# Fitting a nanobody to a DUF4129 domain

The target was a DUF4129 domain-containing protein from a Bdellovibrionales bacterium.

Target sequence: MSQSTAAVEKFEYYVKHLHEVEYGDFKRKLSLYILRLEQAYGNNSPQVKKLIKDMREKAIYSPTGNIEMTRAEILEMAKKI

Starting nanobody (VHH): QVQLQESGGGSVQAGGSLKLSCAASGRTSGISVMGWFRQAPGQDREFVATITSGGSAYYADSVKGRFTISRDNAKNTGYLQMNSLKPEDTAVYYCAAPVRRGGSYYNSVEYWGQGTQVTVSS

Predicted complex (target, then binder):
């Protein structure tokens, strides 16, 4: 199994198209997509493992439940993979 | 520990333009995203635009093609260029930024400015 930019591109597409209006629903789907990204990426570097961990933490924690700020931060982190 | 200060609001006739600024001061390292939101009387606060530190911009459908978000990372300042303004753009505009405390997003704090009034008359 090779690591693939296709997995990251698919993740970015899904995150860009999350249309939930309540943060709880957004968080649930975002968390699922982060899990799928982690699984598809397989054996990854310590830097990638940390980025994925940071994504999970950001998805779980948002002081105001601001969907668009969270989306933008998650997409920025994904670009660093 | 971070202060956001909006400026550039005012009154303009429909079809006009305004440029808003959001100056960040204090412990500004760790600002990955700057955003603009607006709230009209009797309405919920509405997303307008966000920009990442890498320059990727995202817009609400209602403002695409008319508004442009930008940032100057060296000045820790974000901007919102608003063109072709309409009466429905009348609102208080807020800038916001999440700021990471330490090495984990678990500890992030979201800071907001006090808002700047934009009034578009028909």

Numbering runs sequentially along each chain and follows no antibody scheme. Every structure and effect reported here was predicted computationally, not measured.

The site was largely helical, mixing the target's nonpolar M69, A72, L75 and M77 with charged residues such as E57, K58, E73 and E76. In the starting complex, the binder's CDR1 met M69, A72 and E73, its CDR2 hydrogen-bonded to E76, and its CDR3 reached across toward E57 and K58. Two framework residues of the binder also took part: F37 lay against N66 and M69, and F47 against E68.

Each step mutated the baseline, meaning the best design up to that point.

## 1. V33I

Carrying V33I, the binder was predicted to bind far more weakly than the baseline. Its V33, in CDR1, had rested against target M69, A72 and E73, whereas the variant could not be placed reliably. Isoleucine adds only one methylene group, which suggests a space with little slack. Valine stayed.

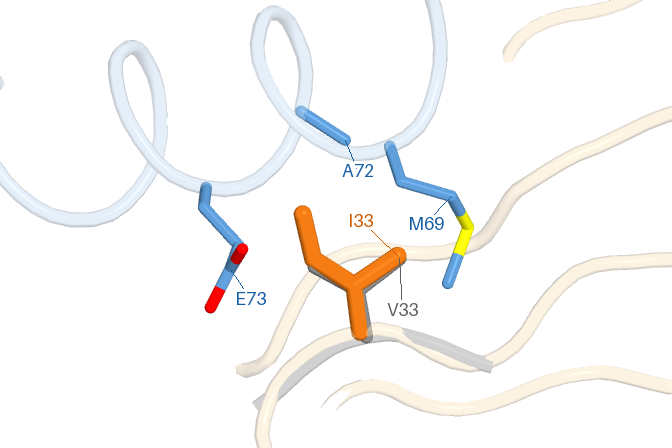
V33I overlaid on the earlier pose, with the old side chain gray, the new one orange, and target M69, A72 and E73 blue. Only one of the repeated predictions is pictured each time, with dashes for its possible hydrogen bonds; the discussion ignores those that don't recur across predictions.

## 2. S104N

S104N was likely a wash for predicted binding. The CDR3 serine had hydrogen-bonded to target E57, while the longer asparagine only grazed it. That bond apparently contributed little, perhaps because water could replace it. The baseline kept serine.

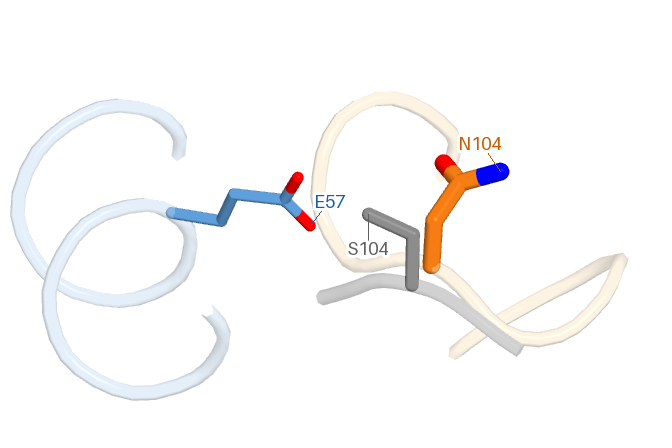
S104N beside target E57.

## 3. P98F

The P98F mutation seemed to help modelled binding. Proline in CDR3 had touched target M69 and E73, and phenylalanine kept both while reaching T70. Elsewhere, binder S32 gained packing against E73 and binder A96 against M69, though Y105 lost contact with target D54. The broad ring probably covered the helix more fully. P98F entered the baseline.

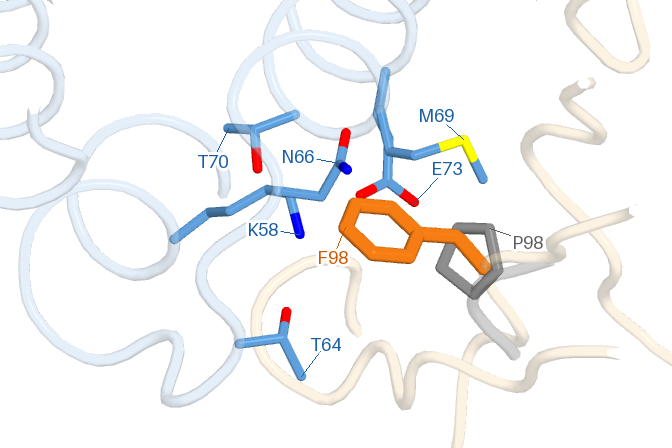
P98F with target N66, M69, T70 and E73.

## 4. S32G and Y106F

With S32G and Y106F, predicted binding deteriorated sharply. Binder S32 had packed against and hydrogen-bonded to target E73, and Y106 had leaned on target E57. No dependable pose remained. Each mutation removed a hydroxyl, and glycine may also have loosened CDR1, but their effects could not be separated. Neither was kept.

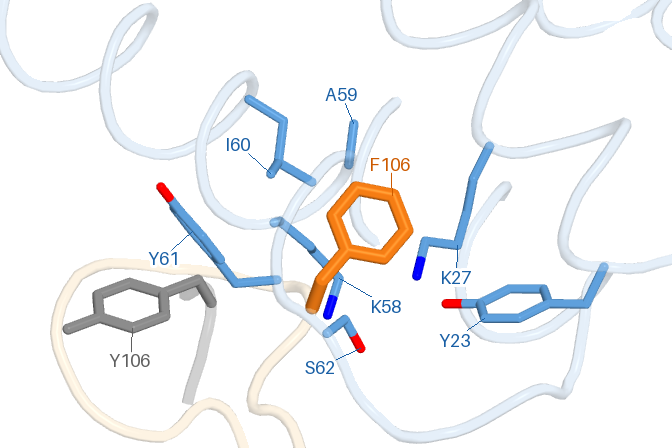
Y106F overlaid on the earlier pose, near target K58, I60 and Y61.

## 5. V33W

In the V33W variant, the modelled interaction was greatly weakened. Valine's fit against target M69, A72 and E73 gave way to an uncertain placement. As with isoleucine, a larger hydrophobic side chain seemed to exceed the available room, and the baseline stood.

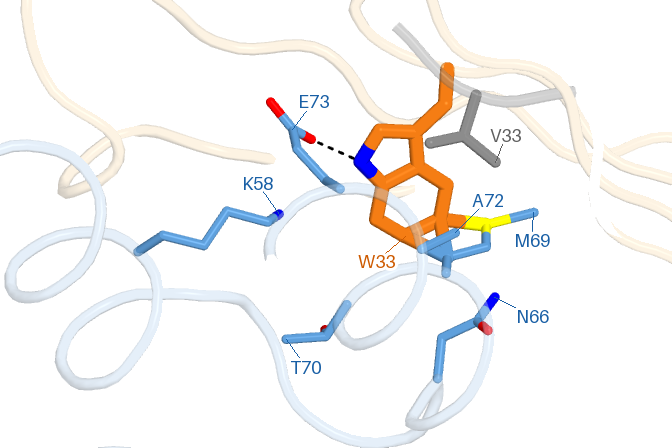
V33W with target M69, A72 and E73.

## 6. A96W

Carrying A96W, the binder was severely impaired in predicted binding. The alanine methyl at the base of CDR3 had touched target M69, and with tryptophan no convincing complex emerged. Binder V33, F37 and F98 already surrounded that methionine, probably leaving no space for an indole. Alanine was retained.

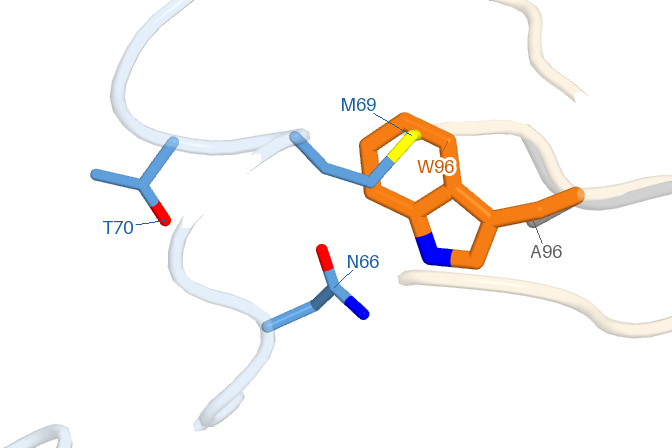
A96W overlaid on the earlier pose, near target N66, M69 and T70.

## 7. Y105R

Y105R was predicted to be a major setback and was dropped. In CDR3, Y105 had lain against target E73 and M77, hydrogen-bonded to K80, and bonded through its backbone to K58. The variant had no well-defined pose. Arginine may have replaced the ring's packing poorly while bringing positive charge near two lysines.

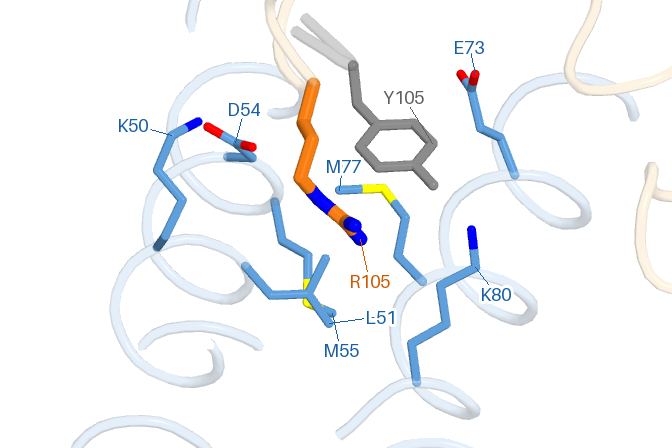
Y105R overlaid on the earlier pose, near target D54, E73, M77 and K80.

## 8. T50F

The T50F mutation seemed to hurt modelled binding badly. The CDR2 threonine had only brushed target E68, M69 and A72, yet phenylalanine left the complex unresolved. Light contact apparently did not imply a cavity big enough for a ring. Threonine stayed.

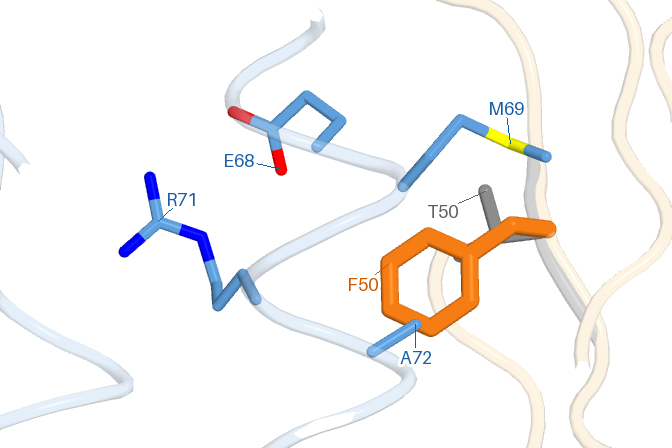
T50F overlaid on the earlier pose, near target E68, M69 and A72.

## 9. Y105F and E110Y

With Y105F and E110Y, computed binding fell far below the baseline, and both were discarded. Binder Y105 had hydrogen-bonded to target K80, and E110 had rested on target T64. The variant could not be positioned with confidence. The missing hydroxyl at 105, the exchange of charge for bulk at 110, or both could have been responsible.

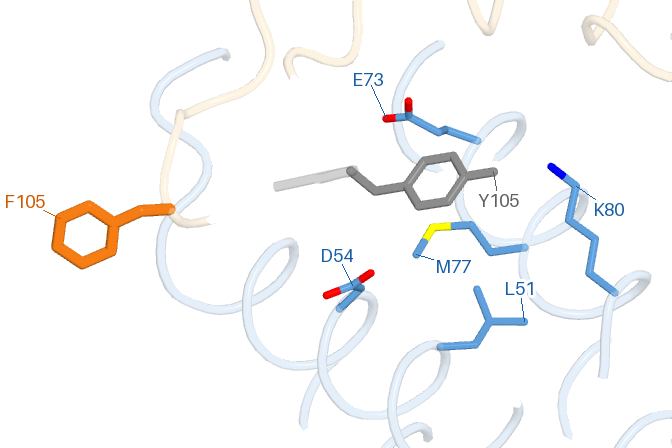
Y105F overlaid on the earlier pose, near target E73, M77 and K80.

## 10. S32Y and T52Y

In the variant with S32Y and T52Y, the predicted interaction was weakened. Binder S32 had bonded to target E73, while T52 had touched target A72 and bonded to E76. The nanobody now sat differently, with Y32 making no lasting contact and Y52 hydrogen-bonding to target K58 and E73. The added bulk may have displaced it into a poorer arrangement. The pair was not kept.

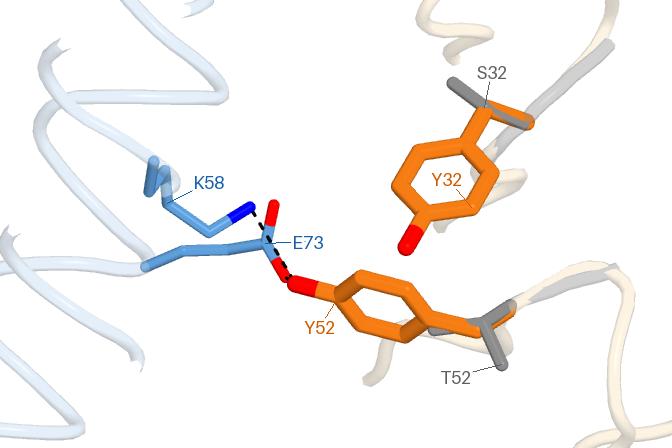
T52Y and S32Y with target K58 and E73, the old binder overlaid on the new pose.

## 11. S108Y

Carrying S108Y, the binder was expected to bind much less well. The baseline's S108, in CDR3, had hydrogen-bonded to target E73, and tyrosine yielded no trustworthy pose. Although both residues offer a hydroxyl, tyrosine holds it much farther from the backbone, probably too far for this bond. Serine remained.

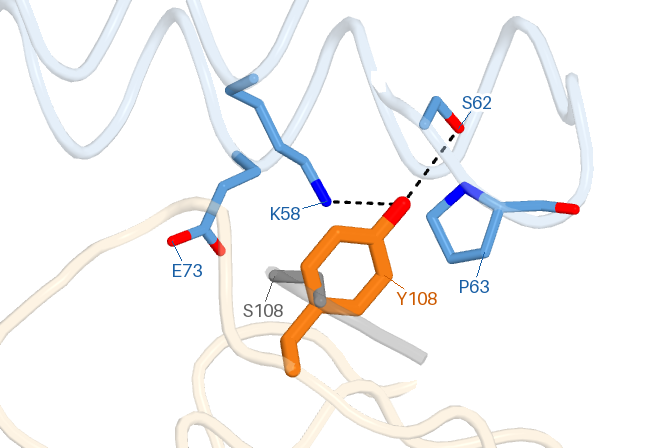
S108Y with target K58, S62, P63 and E73.

## 12. S32H and Y105Q

S32H with Y105Q was likely a serious setback for computed binding. Both original binder residues had contacted target E73, and Y105 had also covered M77. The variant found no settled placement. Histidine may have crowded the glutamate, or glutamine may have lacked the ring's packing surface. Neither was carried forward.

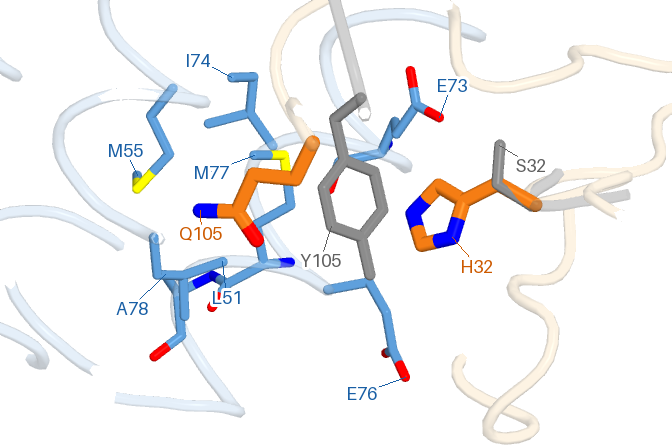
Y105Q and S32H overlaid on the earlier pose, near target E73, E76 and M77.

## 13. F98Y

The F98Y mutation seemed to help predicted binding. The binder's ring stayed against target M69, and although its packing on T70 and E73 lapsed, it now hydrogen-bonded to T70 and the backbone of N66. The added hydroxyl plausibly found polar partners at the edge of a nonpolar patch. F98Y joined the baseline.

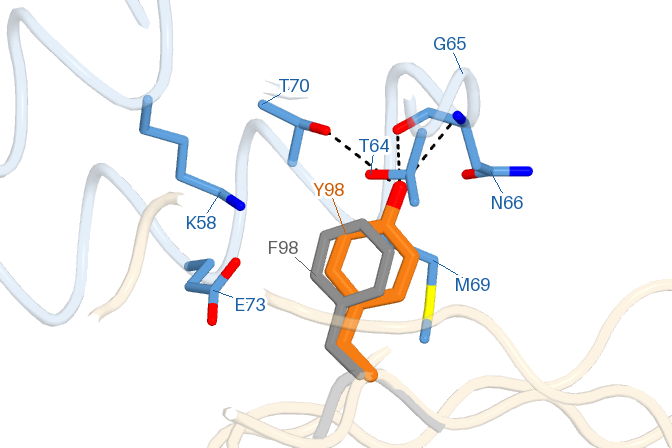
F98Y with target N66, M69, T70 and E73.

## 14. S56D and Y106V

With S56D and Y106V, modelled binding improved over the baseline, and both were adopted. Binder S56 had skimmed target E76 and K79, while D56 grazed only K79, whose charge it complements. At binder position 106, packing shifted from target E57 and K58 to D54 and E57.

Binder S53 took over hydrogen bonding to target E76 from T52 and G54, and Y98 gained packing against target E73. The benefit could have come from either mutation or from this wider adjustment.

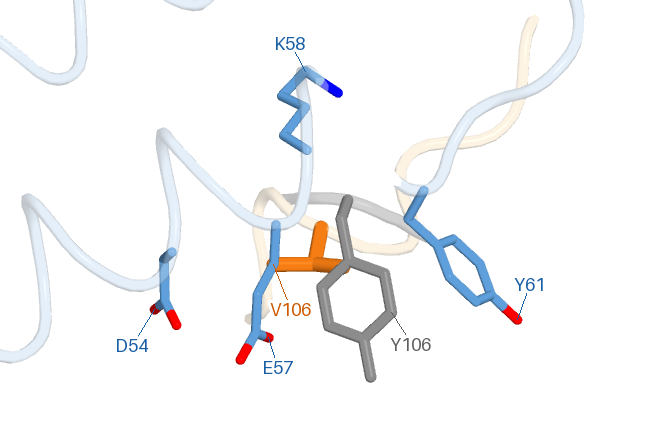
Y106V with target D54, E57, K58 and Y61.

## 15. V106N

In the V106N variant, the computed interaction was weakened. Asparagine still touched target D54 but exchanged packing on E57 for a hydrogen bond, and binder D56 gained a salt bridge to target K79. However, binder Y105 lost its hold on target E76, and E110 lost a bond to the target backbone at N66. The new polar contacts apparently did not repay these losses, so valine stayed.

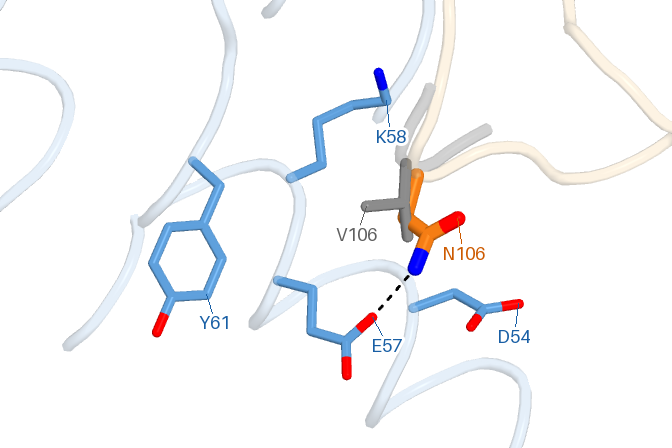
V106N with target D54, E57, K58 and Y61.

## 16. S53R

Carrying S53R, the binder was impaired in predicted binding. Its S53 had bonded to target E76 through both backbone and side chain. Arginine kept only the backbone bond and formed no salt bridge despite its opposite charge. Binder G54 regained a bond to E76, but Y105 lost that glutamate and Y98 lost its packing on target E73. A short hydroxyl seemed to suit the geometry better, and serine was retained.

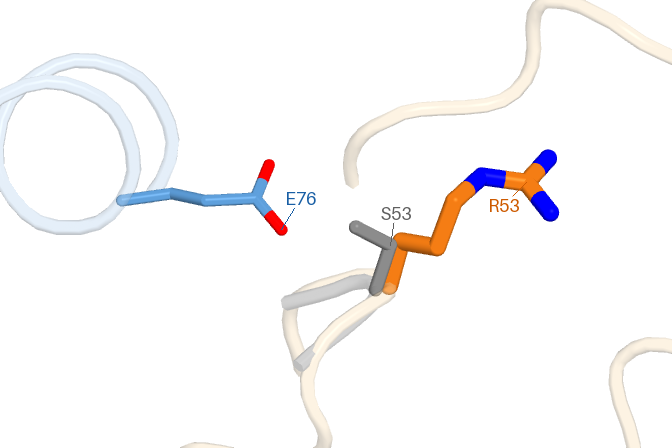
S53R beside target E76.

## 17. S53K

S53K was predicted to be a large setback and was discarded. Lysine likewise kept only the backbone bond to target E76, with the same losses at binder Y98 and Y105, while D56 gained a salt bridge to target K79. This again suggested that a long cation could not replace the hydroxyl. The contacts did not explain why lysine fared worse than arginine.

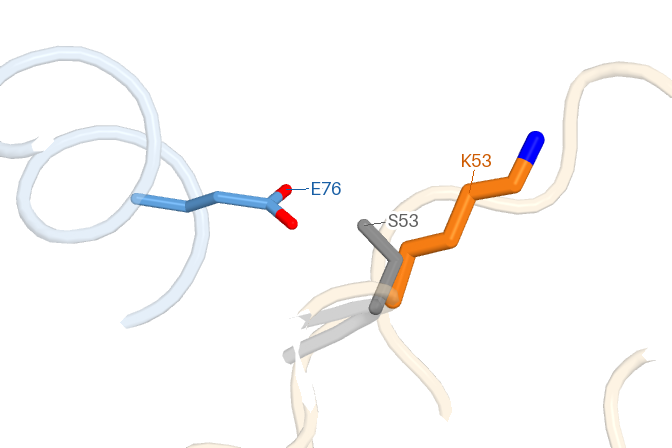
S53K beside target E76.

## 18. S108K

The S108K mutation seemed to hurt modelled binding severely. Serine's bond to target E73 disappeared, and lysine reached instead to target Y23 and the backbone of K58. Binder S32 lost packing on E73, and Y105 lost contact with target E76, although G54 and D56 gained contacts. Like tyrosine, lysine was probably too long for serine's role, and it was not kept.

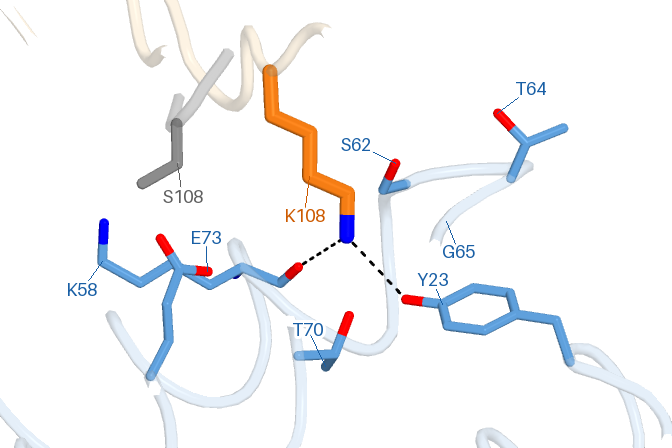
S108K with target Y23, K58 and E73.

## What the target asks of a binder

The best design came from step 14. It carried S56D, P98Y and Y106V relative to the start and was predicted to bind far better, with a confidently modelled interface.

Final sequence: QVQLQESGGGSVQAGGSLKLSCAASGRTSGISVMGWFRQAPGQDREFVATITSGGDAYYADSVKGRFTISRDNAKNTGYLQMNSLKPEDTAVYYCAAYVRRGGSYVNSVEYWGQGTQVTVSS

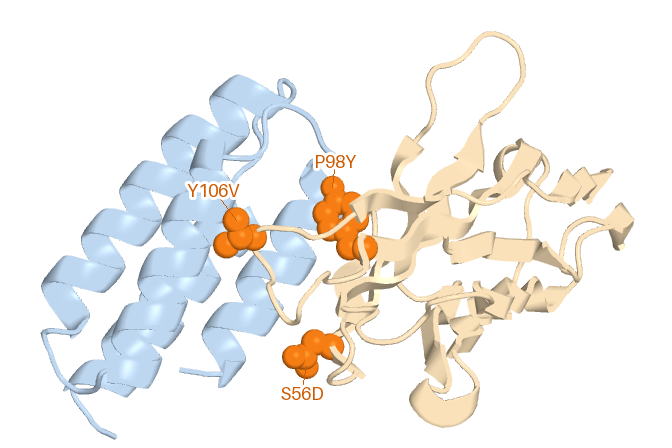
The final complex, with the target pale blue, the binder pale orange, and side chains that differ from the start as orange spheres.

The predictions favored a close fit around the target helix bearing M69, A72, E73 and E76. On the binder, this meant small nonpolar residues at 33 and 96 and an aromatic ring at 98, preferably tyrosine, which could also bond to target N66 and T70. Binder F37, F47 and Y58 supplied further packing but were never varied.

For the target's glutamates, the predictions favored short hydrogen-bond donors: binder S32 and S108 for E73, and S53 for E76. Tyrosine was preferred at binder position 105, and valine over asparagine at 106. Aspartate at 56 was favored in combination with V106, but its own contribution remained unknown.

The predictions argued against extra bulk at binder positions 33, 50, 96 and 108, and against long cationic side chains at 53, 105 and 108. Even beside acidic residues, a side chain's size and reach appeared to matter more than opposite charge.